The target is a Nif11 domain-containing protein, or possibly one domain of it: MSMINQLKDVKTKDFAKHCYESSSVDKLREASEGSADQSEMEHWGLTEGQWEEAIVAALADHEAKE

Its binding site is mostly helical, with several glutamates beside a hydrophobic patch and short stretches of loop.

The starting binder is an antibody Fv: VH: QVQLQQSGPGLVKPSQTLSLTCTVAGGSVSDSKYAWSWIRQPAGKGLEWIGRIYYDGITYYNPSLKSRVTISVDTSKNQFSLRLSSVTAEDTAVYYCARVDARFTRRPRGMDVWGKGTTVTVSS VL: AIRMTQSPSSLSASVGDRVTITCQASQDVTIRLNWYQQKPGKAPKLLIYVFNRLKTGVPSRFSGSGFGTDFTFTISSLQPEDIATYYCQQYYDDALTFGQGTKLEIK

Predicted structure:
Amino acid sequence: MSMINQLKDVKTKDFAKHCYESSSVDKLREASEGSADQSEMEHWGLTEGQWEEAIVAALADHEAKE
Amino acid sequence: QVQLQQSGPGLVKPSQTLSLTCTVAGGSVSDSKYAWSWIRQPAGKGLEWIGRIYYDGITYYNPSLKSRVTISVDTSKNQFSLRLSSVTAEDTAVYYCARVDARFTRRPRGMDVWGKGTTVTVSS
Amino acid sequence: AIRMTQSPSSLSASVGDRVTITCQASQDVTIRLNWYQQKPGKAPKLLIYVFNRLKTGVPSRFSGSGFGTDFTFTISSLQPEDIATYYCQQYYDDALTFGQGTKLEIK
Repeated sequence: MSMINQLKDVKTKDFAKHCYESSSVDKLREASEGSADQSEMEHWGLTEGQWEEAIVAALADHEAKE
Repeated sequence: QVQLQQSGPGLVKPSQTLSLTCTVAGGSVSDSKYAWSWIRQPAGKGLEWIGRIYYDGITYYNPSLKSRVTISVDTSKNQFSLRLSSVTAEDTAVYYCARVDARFTRRPRGMDVWGKGTTVTVSS
Repeated sequence: AIRMTQSPSSLSASVGDRVTITCQASQDVTIRLNWYQQKPGKAPKLLIYVFNRLKTGVPSRFSGSGFGTDFTFTISSLQPEDIATYYCQQYYDDALTFGQGTKLEIK
């Protein structure tokens, strides 16, 4: 099953699904190597760690389709 | 391209303090994106993390060694150092310094640059 | 401390073989796992970080997968230069720990 579905926290999973649906693999790669986005953390109610987990999970699911 | 240059004595007597230094070349020990780590490996055995230090002086140590370990930074020399007190033969190992990707402050990713290692023997 | 257990402790394989090494954490580490390669007489080298991301310059035959407590490192087609000991390492908590290593030899 997808990496996004392995996320346990509901908010983190919801953000990961959003990122998977709305961002290209290239944008997710760029995000995964940068600092956590404060605006997204606030909007989705995420810690920095949860933000990272979501981005990496969404990226992994995108890379699996390639 | 960052390189780590290790220095320090290879022979230390029991009960003395082991002191090693790692000089950062091609980068800055004060760069907030990184932390600086020490790792050791007894001959023929696995890797043991000793501790790390951040640009601002915050340290994290392996709990099994914490009572004997001090890691410090000297920004004027672009160096970080390891002191391990009260050494015994069990402290004989190759000691490595490493740079750590620390963009996520408390959960640093990986040790992406390593020194070549210093063989340290604890013997009378 | 979080214990990391690798399997197997050693293996021999032929050039061209698919090689799989597993790493099990004593508690959930989510995505926070790295893989290192250590060739004889050399310092370790980071190959894979954040469980599945290849460091720049690492050949694509190397891959990582898993999540939580169970992780897999794969070499899709073993090459002679892949002789090394491989280590997993968690960074979920402040006390970083390595697996005991897997020594890989070529038949």

Numbering runs sequentially along each chain. Binder residues are marked VH or VL, and unmarked residues belong to the target. Every structure and outcome here is a computed view of the interface, not a laboratory measurement.

What happens with VL p.Tyr91Arg, at a CDR-L3 tyrosine that makes no lasting contact? The variant is predicted to bind worse. It has no reliable placement on the target, so contacts cannot explain why. The starting design remains the reference, the best so far, on which each variant is built and judged.

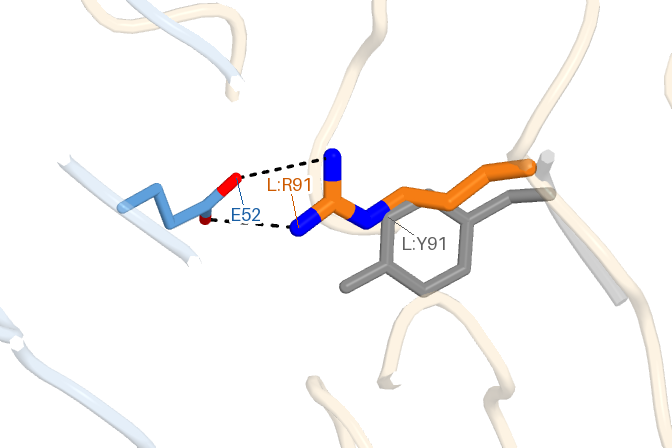
VL p.Tyr91Arg near Glu52, with the old side chain gray, the new one orange and target residues blue. Throughout, dashed lines are the polar contacts of just the one model drawn; the discussion ignores those that don't recur across predictions.

What about VL p.Ile31His, where the CDR-L1 isoleucine rests against Glu52, Glu53 and Val56? The modelled interaction gets weaker, and the pose becomes uncertain. A polar ring may fit poorly against the valine.

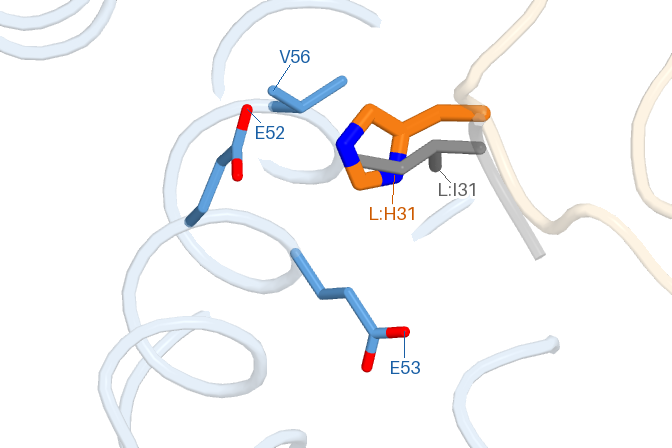
VL p.Ile31His beside Glu52, Glu53 and Val56.

How does VH p.Arg109Tyr + VL p.Ile31Thr + VL p.Val50Leu fare? VH Arg109, in CDR-H3, hydrogen-bonds to the Ser32 backbone and forms salt bridges with Glu33 and Glu52. VL Ile31 packs as just described, and VL Val50, in CDR-L2, touches Val56. The combination is expected to hurt, and no dependable pose emerges. Lost charge pairing is a plausible cause, though no substitution is isolated.

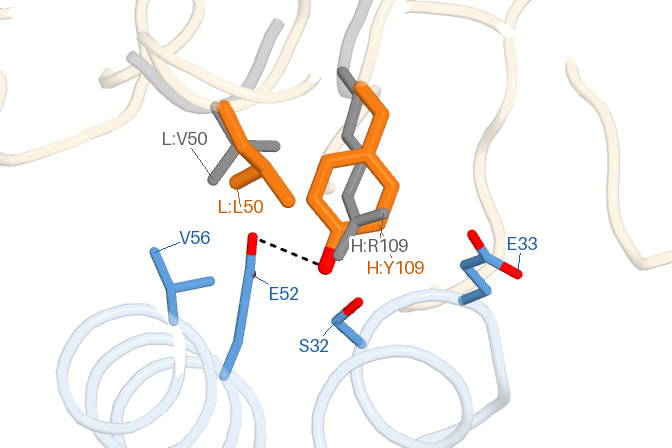
VH p.Arg109Tyr and VL p.Val50Leu with Ser32, Glu33, Glu52 and Val56.

In CDR-L2, VL Arg53 pairs with Glu33 and Glu63 and leans on Leu59, but lies near the like-charged Arg29. What does VL p.Arg53Tyr do? This variant is expected to be a weaker binder. Its placement is unresolved, but the salt bridges probably outweigh any repulsion.

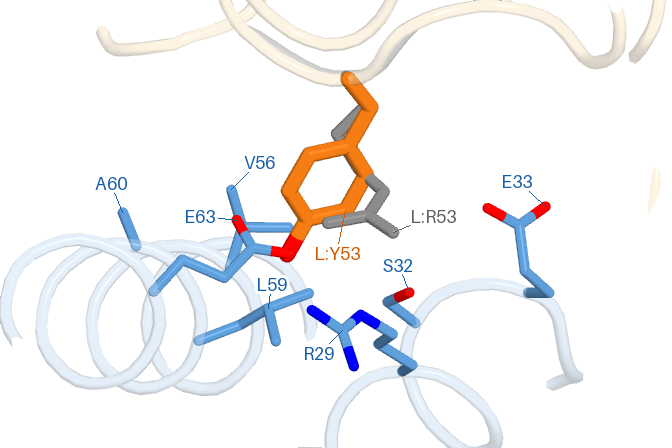
VL p.Arg53Tyr laid onto the earlier pose, among Arg29, Ser32, Glu33, Leu59 and Glu63.

And VH p.Phe104Leu, replacing a CDR-H3 ring that lies against Glu48, Trp51 and Glu52? It is predicted to bind better and becomes the reference. The leucine only grazes Ser35, and VH Arg109 loses its salt bridge with Glu33, so the contacts do not explain the gain.

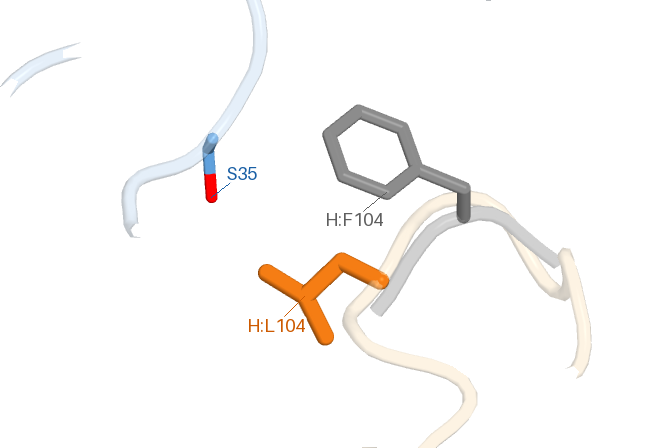
VH p.Phe104Leu near Ser35, with the old binder laid onto the new pose.

What follows from VH p.Thr105Lys + VH p.Arg106Asp + VL p.Arg32His? In CDR-H3, VH Thr105 touches Glu48, while VH Arg106 has no regular partner. In CDR-L1, VL Arg32 bonds to the Gly49 backbone and pairs with Glu52 and Glu53. The modelled interaction gets stronger, and all three substitutions carry forward.

Both new VH residues make backbone hydrogen bonds to Glu48, despite the aspartate's like charge, and VL His32 hydrogen-bonds to Glu53. VH Leu104 now reaches Glu48, while VL Arg53 trades Leu59 and Glu63 for bonds to Ser32 and Glu33. Better seating of CDR-H3 may be responsible, but no single substitution can take the credit.

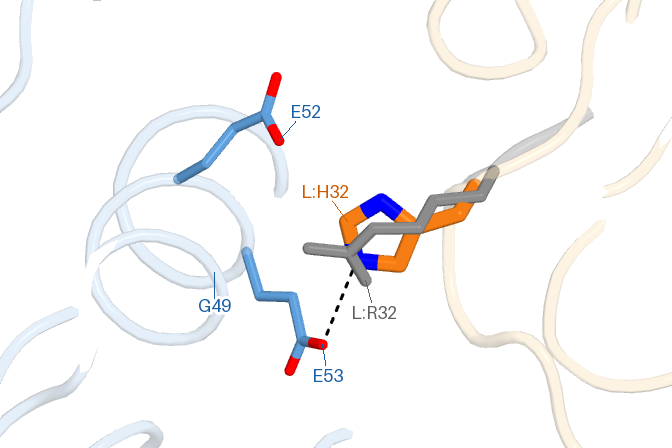
VL p.Arg32His with Gly49, Glu52 and Glu53.

With VL Arg53 now bonded to Ser32 and Glu33, what does VL p.Arg53Gln bring? It is predicted to bind far more weakly, with no trustworthy pose. Glutamine and tyrosine can both form hydrogen bonds, so the missing positive charge is the likely problem.

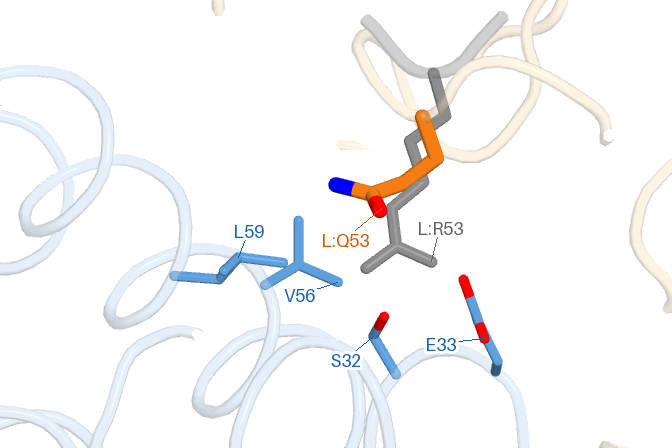
VL p.Arg53Gln beside Ser32, Glu33, Val56 and Leu59.

What of VH p.Arg109Asn, where the reference's arginine engages the Ser32 backbone, Glu33 and Glu52? The substitution is expected to hurt. Asparagine holds no persistent contact, although VH Arg103 gains packing against Glu33. A short, neutral side chain presumably cannot span these glutamates.

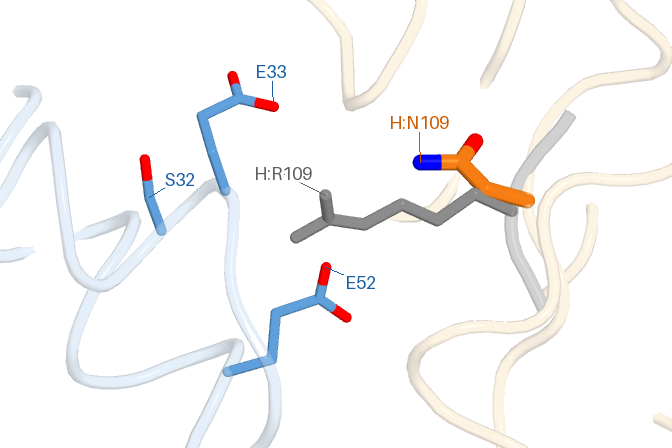
VH p.Arg109Asn with Ser32, Glu33 and Glu52.

How does CDR-H3 respond to VH p.Leu104Ile + VH p.Asp106Asn + VH p.Arg107Ile? The leucine sits against Ala36, Glu48 and Glu52, the aspartate bonds to Glu48, and the arginine skims Gly49 and Glu52. The variant is predicted to bind far worse and cannot be placed reliably. Branching near the backbone in the isoleucines might distort the loop, but the effects cannot be separated.

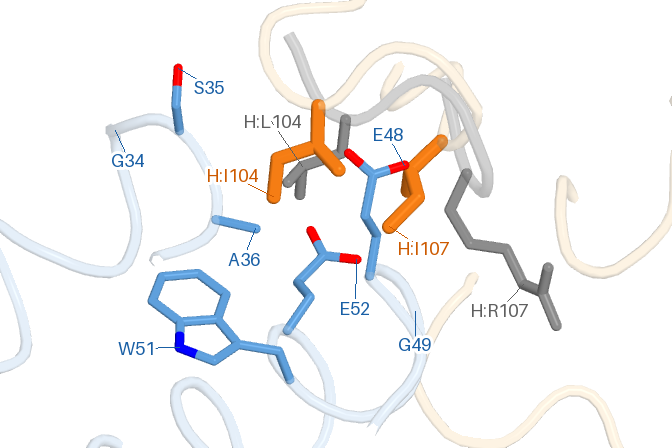
VH p.Leu104Ile and VH p.Arg107Ile among Ala36, Glu48, Gly49, Trp51 and Glu52.

What if VH p.Arg109Thr replaces the arginine that links Ser32, Glu33 and Glu52? The modelled interaction gets much weaker, leaving the pose in doubt. As with asparagine, lost reach and charge are the likely cause.

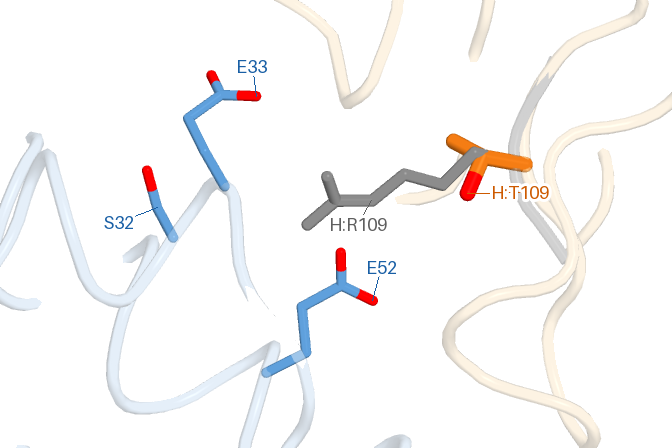
VH p.Arg109Thr with Ser32, Glu33 and Glu52.

How does VL p.Tyr91Arg fare in the current reference, where the tyrosine brushes Glu52? It is predicted to bind far more tightly and becomes the new reference. The arginine forms a salt bridge with Glu52. VH Arg103 gains packing against Gly34, VH Leu104 against Trp51, and VH Arg109 bonds to the Glu33 backbone. Meanwhile VL Ile31 leaves Glu52, and hydrogen bonds from VL Tyr49 to Glu33 and VL Arg53 to Ser32 disappear.

The same substitution is expected to hurt in the starting design, so context matters. Perhaps removing VL Arg32 frees Glu52 for a new partner, though the CDR-H3 changes could also contribute.

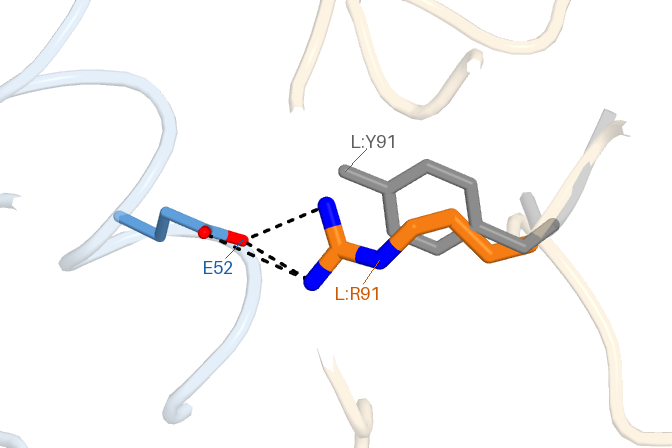
VL p.Tyr91Arg beside Glu52.

Does length matter in VH p.Asp106Glu, where the aspartate lies against Glu48 and bonds to it through its own backbone? Predicted binding is about the same, and the reference keeps aspartate. The backbone bond and the like charge both persist, which may explain the tie, although VH Leu104 loses contact with Trp51.

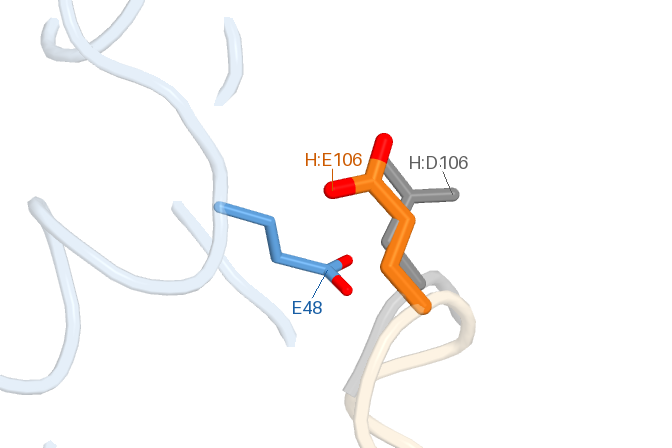
VH p.Asp106Glu beside Glu48.

What about VL p.Asn52Asp, at a CDR-L2 asparagine in faint contact with Val56, Ala60 and Glu63? The variant is expected to be a weaker binder. Its new negative charge sits near Glu63, which suggests repulsion, even though VL Arg53 is no longer close to Arg29.

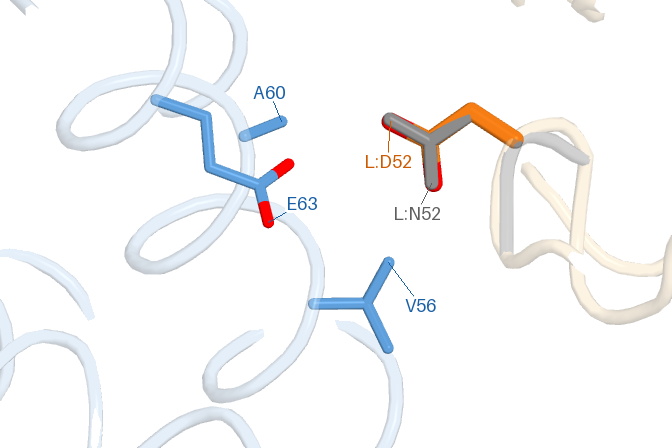
VL p.Asn52Asp with Val56, Ala60 and Glu63.

What comes of VH p.Leu104Tyr + VL p.Asp28Gly + VL p.Asn52Phe? The leucine nestles among Ser35, Ala36, Glu48, Trp51 and Glu52, the CDR-L1 aspartate pairs with Lys8, and the asparagine has the faint contacts just described. The variant is predicted to bind far worse, with no settled pose. Crowding by the rings or the lost salt bridge could each contribute.

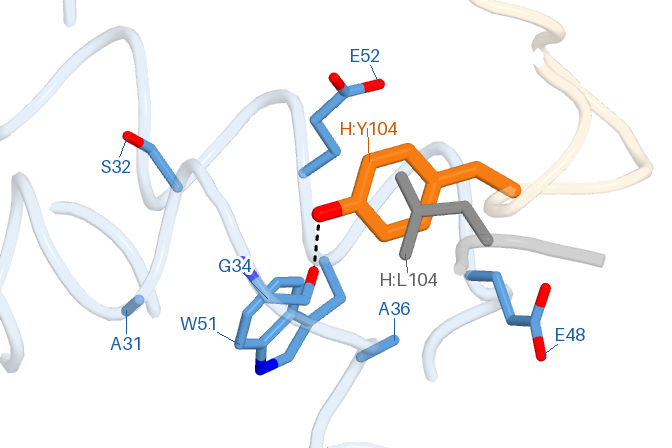
VH p.Leu104Tyr among Gly34, Ala36, Glu48, Trp51 and Glu52.

VH Arg107 only skims Glu48, Gly49 and Glu52, so what does VH p.Arg107Asn change? The modelled interaction gets weaker, even though asparagine touches Gly49 and hydrogen-bonds to its backbone. Arginine may attract the nearby glutamates without close contact.

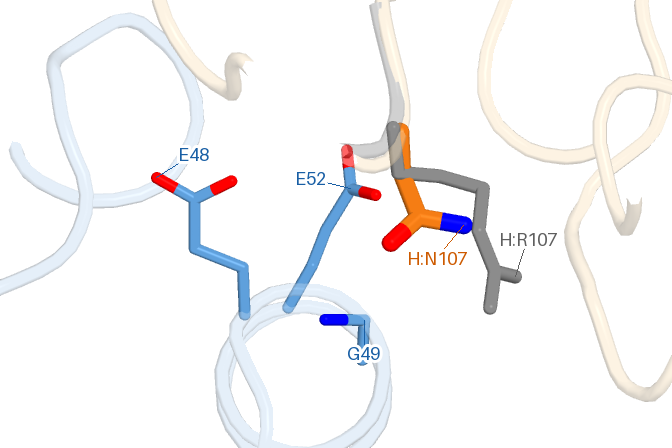
VH p.Arg107Asn with Glu48, Gly49 and Glu52.

What happens when VH p.Leu104Phe restores the original ring, where leucine contacts Ser35, Ala36, Glu48, Trp51 and Glu52? This is expected to be a much weaker binder. The ring keeps those partners except Ser35, but VH Asp106 loses its backbone bond and packing with Glu48, and VH Arg103 exchanges Gly34 for a bond to the Glu33 backbone. The extra bulk seems to unseat its neighbours.

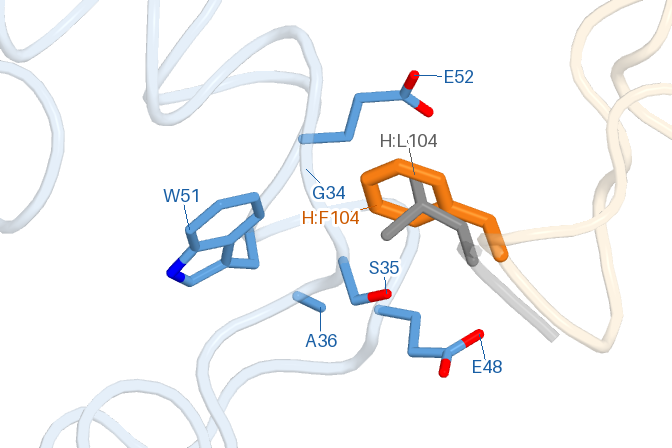
VH p.Leu104Phe among Ser35, Ala36, Glu48, Trp51 and Glu52.

And VH p.Arg103Gly, which removes a CDR-H3 side chain where the loop rests on Gly34? It is predicted to bind more weakly. Glycine scarcely reaches Ser35 and Ala36, and may cost packing, charge or loop rigidity.

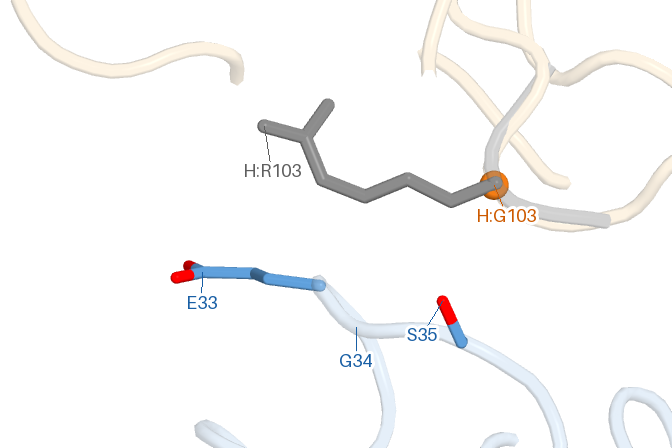
VH p.Arg103Gly near Glu33, Gly34 and Ser35.

What does VH p.Arg103Asn do at that same contact with Gly34? It too is expected to hurt, although asparagine keeps the packing and adds a hydrogen bond to Ser35. Both replacements remove a positive charge near an acidic surface, the simplest shared explanation.

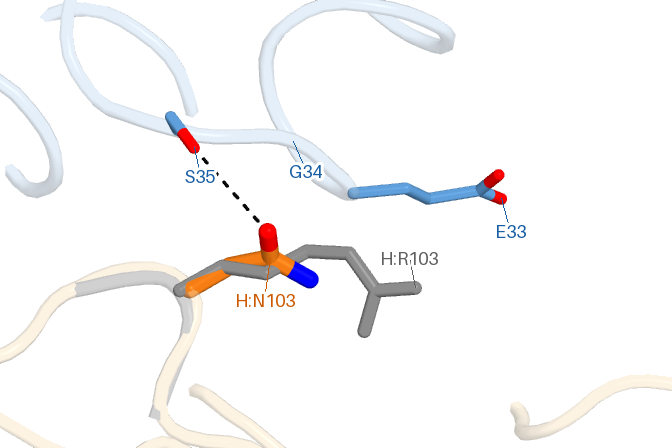
VH p.Arg103Asn near Glu33, Gly34 and Ser35.

The best design therefore carries VH p.Phe104Leu + VH p.Thr105Lys + VH p.Arg106Asp + VL p.Arg32His + VL p.Tyr91Arg. Its interface is modelled with confidence, and it is predicted to bind far better than the start.

Its sequence is: VH: QVQLQQSGPGLVKPSQTLSLTCTVAGGSVSDSKYAWSWIRQPAGKGLEWIGRIYYDGITYYNPSLKSRVTISVDTSKNQFSLRLSSVTAEDTAVYYCARVDARLKDRPRGMDVWGKGTTVTVSS VL: AIRMTQSPSSLSASVGDRVTITCQASQDVTIHLNWYQQKPGKAPKLLIYVFNRLKTGVPSRFSGSGFGTDFTFTISSLQPEDIATYYCQQRYDDALTFGQGTKLEIK

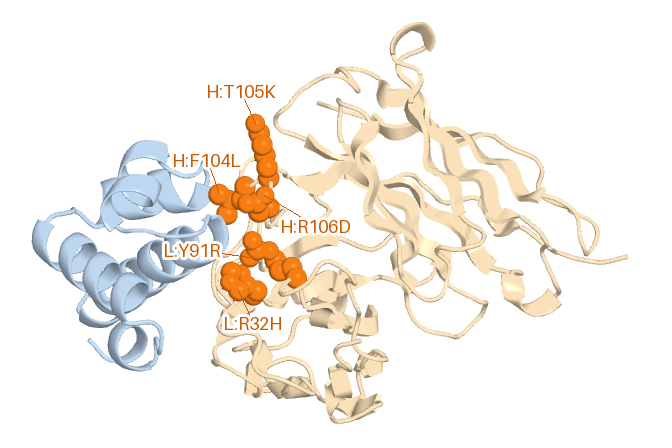
The whole final complex, with the target pale blue, the binder pale orange and side chains that differ from the start as orange spheres.

So what does this target want? The predictions favor well-placed arginines: VL Arg91 and VH Arg109 at Glu52, the latter also holding the backbone from Ser32 to Gly34, and VL Arg53 at Glu63. VL Arg91 is favored only with the other retained substitutions in place. Even the lightly engaged VH Arg103 and VH Arg107 are preferred to the neutral replacements tried.

For packing, the predictions favor aliphatic side chains, VH Leu104 beside Trp51 and VL Ile31 against Val56. VL Val50, VL Phe51 and the framework's VL Phe67 extend that hydrophobic contact, though none is varied alone. VH Lys105 and VH Asp106 hold Glu48 through their backbones, with glutamate tolerated in place of the aspartate, while VL His32 bonds to Glu53 and VL Asp28 pairs with Lys8. The predictions argue against an aromatic ring at VH 104, a polar residue at VL 31, an acid at VL 52, and trading an arginine's charge for a hydrogen bond at VH 103 or VH 107.